Client: What surface does this nanobody cover on its target, the YgiT-type zinc finger protein from Xaviernesmea rhizosphaerae?

Target: MLAKAPRLSTANEFGALIRVRCHGCRTRRHYRPLDLIAVFDNIPVLDLAPRFRCQKCSSAEFVQAEIWLPWPNEWPGLEIRELVRVDTVRRPVWKDVKV

Starting nanobody: EVQLVESGGGLVQPGGSLRLSCAASGSSSTFPIMAWYRQAPGKGRELVAGIKITGDTNYADSVKGRFTISRDNAKNTLYLQMNSLRPEDTAVYYCAFLERLRPGSGLFDYWGQGTLVTVSS

Computed backbone of the complex, before any changes:
Amino acid sequence: MLAKAPRLSTANEFGALIRVRCHGCRTRRHYRPLDLIAVFDNIPVLDLAPRFRCQKCSSAEFVQAEIWLPWPNEWPGLEIRELVRVDTVRRPVWKDVKV
Amino acid sequence: EVQLVESGGGLVQPGGSLRLSCAASGSSSTFPIMAWYRQAPGKGRELVAGIKITGDTNYADSVKGRFTISRDNAKNTLYLQMNSLRPEDTAVYYCAFLERLRPGSGLFDYWGQGTLVTVSS
């Protein structure tokens, strides 16, 4: 029953992280699933990669996202990129009406 | 509540084999990580092997090639096949199950009581 593409909420239920890495630049970041849900809604983890660009090569071509459940010996000192806030932008919609 | 029950420990000669089992009772929970630890007299508790629900495994260098960890997810049961046993494998073996990883915690949620493995001629 693990054939379905897991969603961010699944990773959150296990307390797992999301690892986003650039295969070409060998950079990687770890995110909390709830933070990513706040940004992108509860989408499948596989749909995350197009939403990211590698900071070093400015491309999404080699970006991968996966559920990452660290081993206990990897827990100390683990760095997480934490969401500070989500800003909103005003986009006015206008309509002409006759008096 | 979840209770972990180990079995399969005992006395065995060097070169022998044992198979440890650890069953979770009292819950139908999912356990993303299960592991075996051991503690020899006068030493700290050390990781022997771990296994994720995905099948990924991790072994201490001292047991690679000799021990095989496995799990039965339908039964929430963890196994350790120990081959080519050596006197230095003598220890109390504990199973540990993670139900939910808490950031900053670093701890498994449930531990067994331990089963003694003695390797001696």

Consultant: A largely hydrophobic patch: target F14 and the stretch comprising L69, P70, W71, P72 and W75. Structures and outcomes alike are computed predictions, not laboratory measurements. Numbering runs sequentially along each chain, without an antibody scheme. Every substitution is in the binder and is made on the best design so far, the reference.

Client: Take P32I with L98T. P32, in CDR1, rests against target F14 and L69; L98, in CDR3, has no consistent contact.

Consultant: That design scores below the start. Its placement on the target is uncertain, so contacts cannot explain the drop.

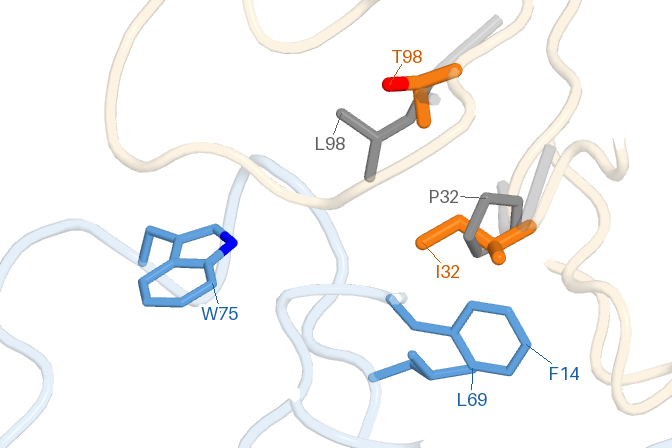
P32I and L98T near target F14, L69 and W75, with old side chains gray, new ones orange and target residues blue. These views use one predicted model apiece and draw its polar contacts as dashes; the discussion ignores those that don't recur across predictions.

Client: What about L98Y with S105G? Neither original CDR3 residue keeps a hold on the target.

Consultant: The modelled interface improves, and both substitutions carry forward. Y98 meets target P72 and the pose shifts. Binder T54, P103 and L107 gain target F14, L34 and W75 respectively, while binder T30 leaves F14 and L101 leaves P70 and W75. An aromatic ring against proline plausibly helps, though glycine's flexibility may also contribute.

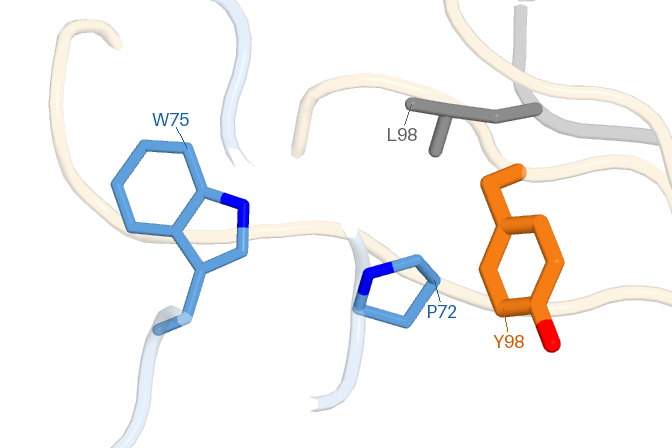
L98Y beside target P72 and W75.

Client: And D56E with T57R, where both CDR2 residues just graze target W71?

Consultant: The result is about level, so the reference stays. E56 lies more fully against W71, to no evident benefit, and R57 remains peripheral.

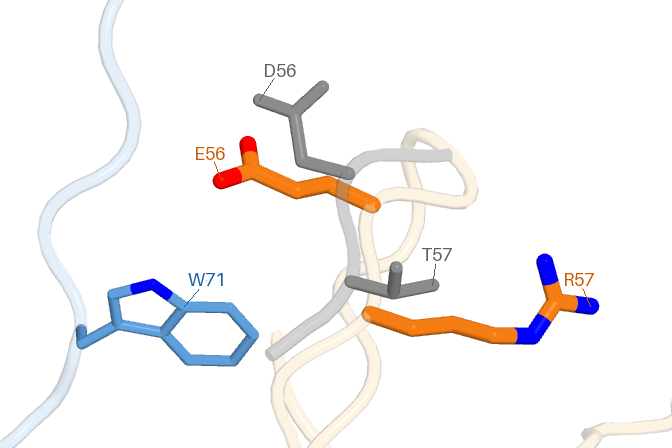
D56E and T57R beside target W71.

Client: How does P32V fare, replacing the proline against target F14 and L69?

Consultant: It scores far above the reference and takes its place. V32 keeps both partners, while binder G104 gains a backbone hydrogen bond to target R32 and binder P103 eases off target L34. Valine may fit this hydrophobic spot better, or free the backbone from proline's constraint.

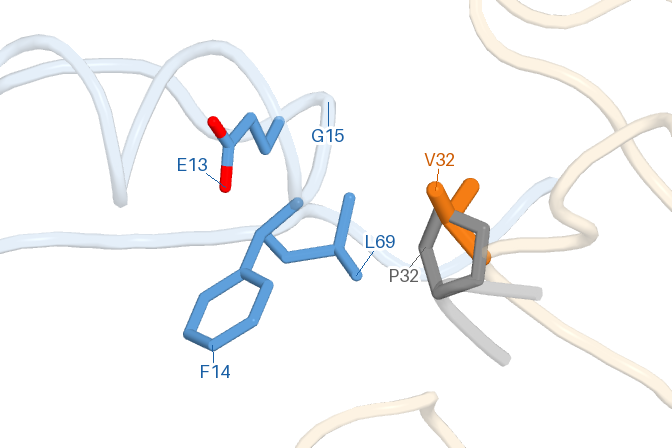
P32V among target E13, F14, G15 and L69.

Client: Consider P103W with G106K in CDR3. P103 skims target N12, R32 and L34, and G106 skims W75.

Consultant: The modelled interface deteriorates sharply. W103 only brushes R32 and L34, and K106 finds no lasting partner. Binder G104 loses its bond to R32, and binder L107 loses target P72. Added bulk at either position may distort the loop.

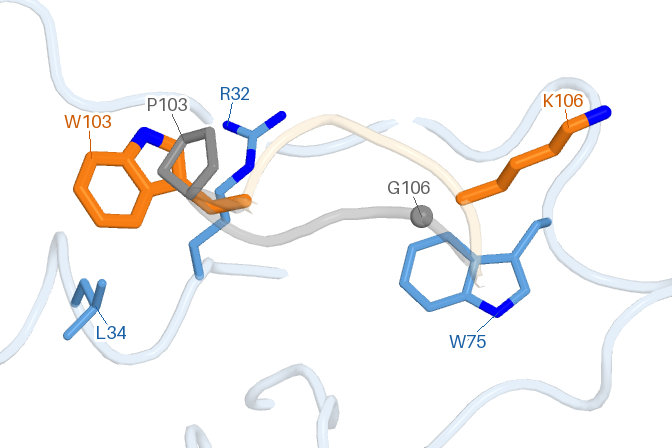
P103W and G106K near target R32, L34 and W75.

Client: What of I53V with Y98F? I53, in CDR2, contacts target F14, and Y98 contacts target P72.

Consultant: This pair scores below the reference, although both contacts persist. Either the lost methyl group or the lost hydroxyl could matter; the design cannot separate them.

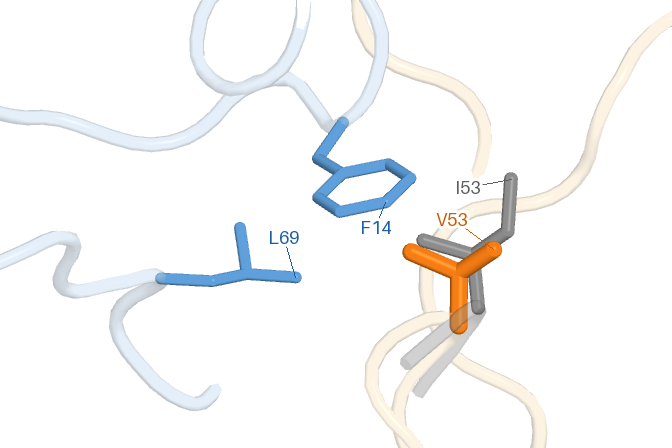
I53V beside target F14 and L69.

Client: Now V32K with G105I. V32 sits against target F14 and L69; G105 lightly meets target R32, W75 and I80.

Consultant: It scores far below the reference. K32 keeps F14 and hydrogen-bonds to the target E13 backbone, but leaves L69, while I105 grazes target P76. The pose shifts: other CDR3 residues take over binder L107's contacts with target P72 and W75, and the R32 bond disappears. Charge in a hydrophobic spot, a crowded loop, or both could be responsible.

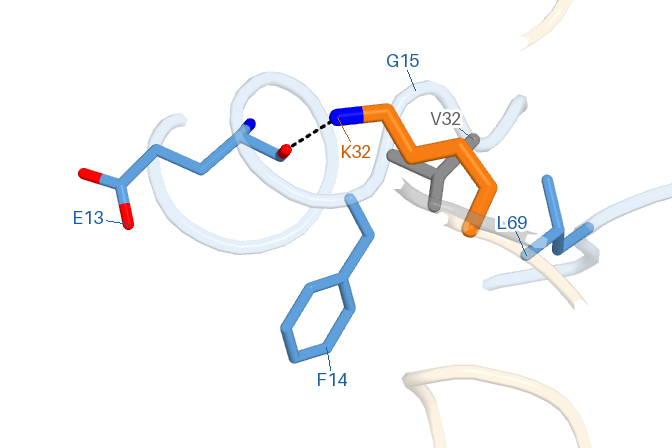
V32K among target E13, F14, G15 and L69.

Client: And L107F alone, where leucine leans on target P72 and W75?

Consultant: The modelled interface deteriorates greatly. F107 retains both partners, but binder G104 loses its bond to target R32. The larger ring probably displaces the neighbouring loop.

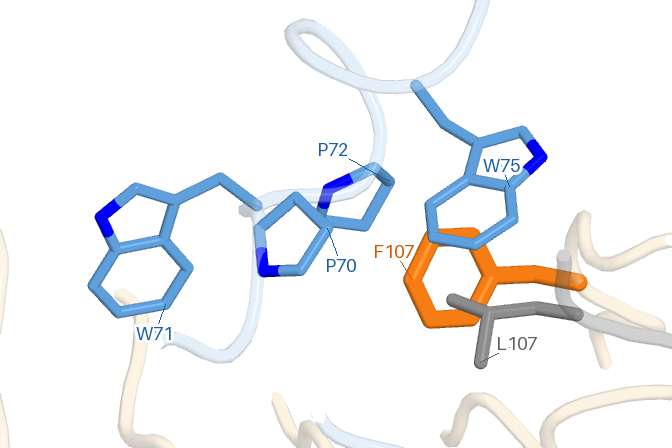
L107F beside target P70, W71, P72 and W75.

Client: What does V32I do at the contact with target F14 and L69?

Consultant: That design scores far below the reference. I32 touches the same pair, and binder P103 regains target L34, so the contacts offer no clear explanation. The space may be too tight for one more carbon.

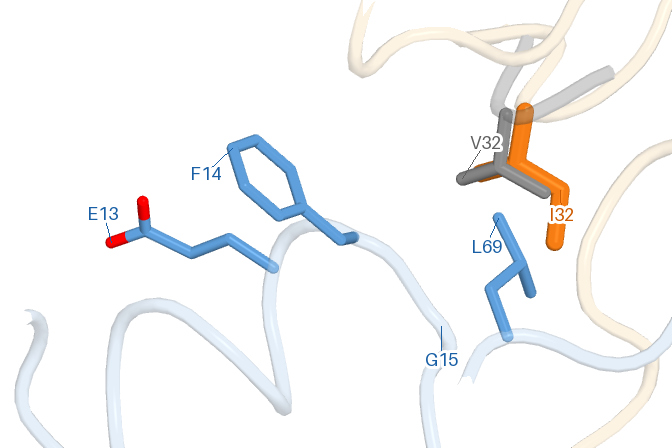
V32I among target E13, F14, G15 and L69.

Client: Next door, I33 nestles against target L69, W71 and P72. What about I33L?

Consultant: The modelled interface deteriorates severely, and the binder can no longer be placed reliably. Since the two residues are the same size, isoleucine's branching near the backbone is probably what suits this site.

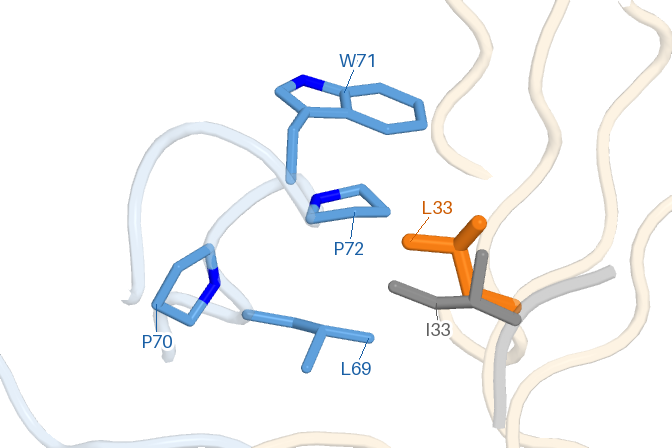
I33L near target L69, P70, W71 and P72.

Client: Take G104D with G105S. The G104 backbone bonds to target R32, and G105 brushes target R32, W75 and I80.

Consultant: Together they score far below the reference. D104 lies against W75 without the R32 bond, and S105 has no stable contact. The loop may need glycine at 105, or may accommodate aspartate poorly.

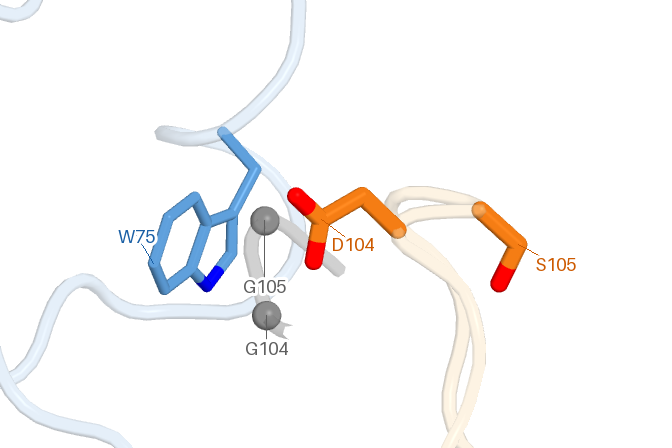
G104D and G105S near target W75, with the old binder laid onto the new pose.

Client: Suppose V32I comes with G104P, changing the valine at target F14 and L69 and the glycine bonded to target R32?

Consultant: The design scores below the reference. I32 keeps its partners; P104 keeps the backbone bond and adds packing against target L17, R32 and W75. The drop is smaller than with V32I alone, suggesting that proline partly compensates.

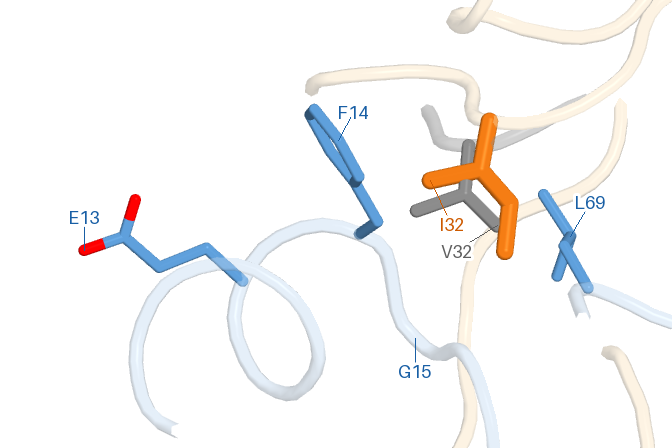
V32I beside target E13, F14, G15 and L69.

Client: How about S29V with Y98I? S29, in CDR1, has no regular partner, while Y98 rests on target P72.

Consultant: The modelled interface deteriorates. V29 stays unengaged and I98 scarcely reaches P72. In a shifted pose, binder R100 and L101 engage target E13 to G15, but binder I33 loses target L69 and P72, and binder T54 loses F14. Removing the ring may loosen an anchor, though that change is not isolated.

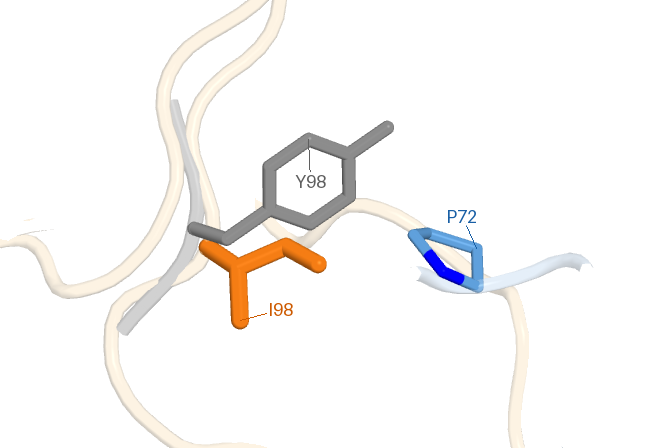
Y98I near target P72, with the old binder overlaid on the new pose.

Client: And D56G, where aspartate only grazes target W71?

Consultant: It scores below the reference. Glycine grazes W71 too, so contacts do not explain this; CDR2 may become too flexible.

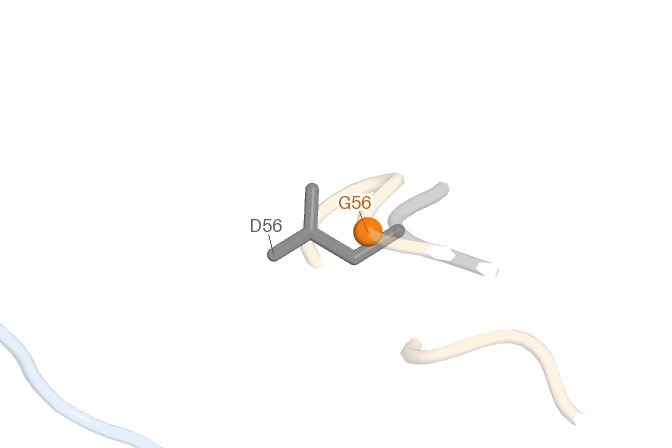
D56G, with no target residue close enough to be drawn.

Client: What about S29V with G104T? S29 lacks a steady partner, and the G104 backbone bonds to target R32.

Consultant: This design scores above the reference, and both substitutions carry forward. T104 preserves the bond and settles against target L17, R32 and W75, much as proline does. V29 remains unengaged, so threonine's added packing is the likelier cause, though not a proven one.

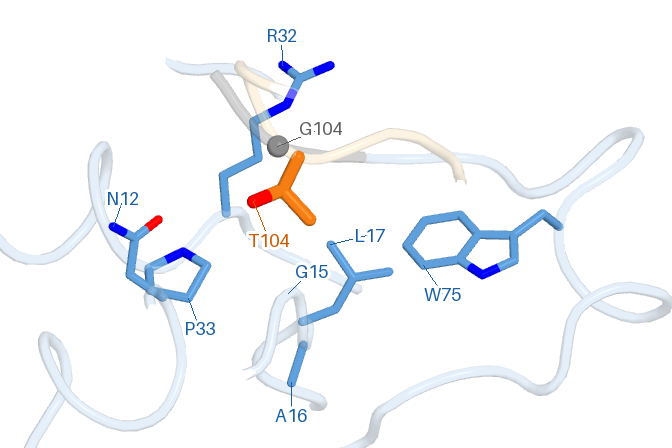
G104T among target residues including L17, R32 and W75.

Client: Now V32I with G105D. V32 contacts target F14 and L69, while G105 skims target W75 and I80.

Consultant: The modelled interface deteriorates steeply. I32 keeps its partners, and D105 meets W75 and I80 and forms a salt bridge with target R32. However, binder T104 loses its hold on target L17 and R32, hydrogen bond included. Aspartate may compete for R32, but V32I is costly even alone.

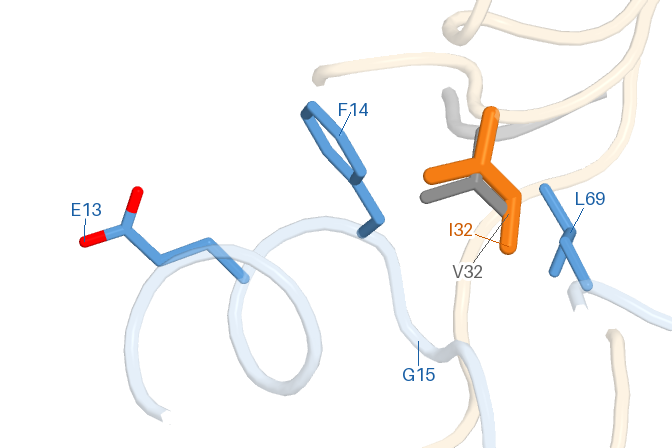
V32I near target E13, F14, G15 and L69.

Client: And P103L, where proline makes only glancing contact with target R32?

Consultant: It scores below the reference. L103 is equally peripheral, and binder T104 loses its packing against target L17, R32 and W75. Proline probably shapes the loop to position its neighbour.

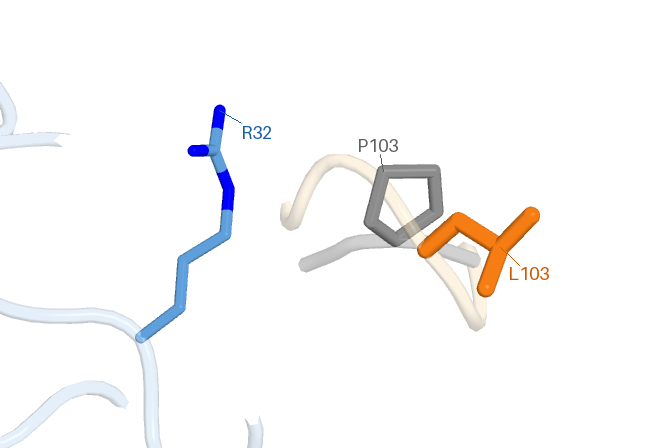
P103L beside target R32.

Client: Which design is best overall?

Consultant: The one carrying S29V, P32V, L98Y, G104T and S105G. It scores far above the start, with a confidently predicted interface.

Its sequence: EVQLVESGGGLVQPGGSLRLSCAASGSSVTFVIMAWYRQAPGKGRELVAGIKITGDTNYADSVKGRFTISRDNAKNTLYLQMNSLRPEDTAVYYCAFYERLRPTGGLFDYWGQGTLVTVSS

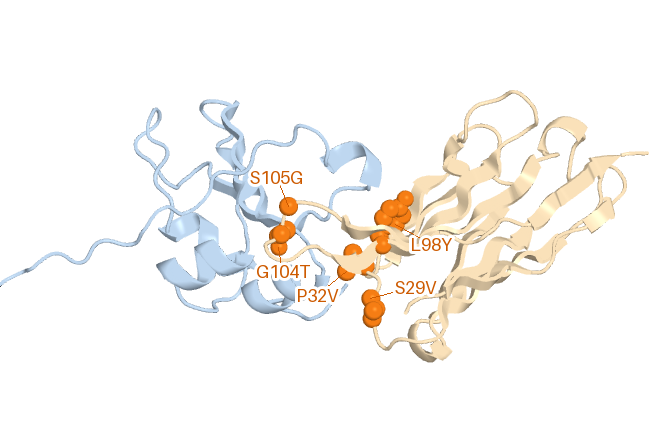
The whole final complex, target pale blue and binder pale orange, with side chains that differ from the start as orange spheres.

Client: So what does this target want from a binder?

Consultant: The predictions favor closely fitted hydrophobic side chains: valine at binder 32 against target F14 and L69, and isoleucine at 33 against L69, W71 and P72. In CDR2, I53 and T54 cover target F14, while K52 and N58 flank target W71, with K52 bonding to the L69 backbone.

In CDR3, they favor tyrosine at 98 on target P72, leucine at 107 on P72 and W75, and a compact, uncharged residue such as threonine at 104, reaching target L17 and W75 while keeping the backbone bond to R32. Binder R100 bonds to the target N12 backbone, and proline at 103 and glycine at 105 appear to support the loop's shape.

They disfavor larger or charged residues at 32, altered branching at 33, glycine at 56, and extra bulk at 103 or 107. A new contact, even a salt bridge, is no assurance of a better modelled interface when existing ones are displaced.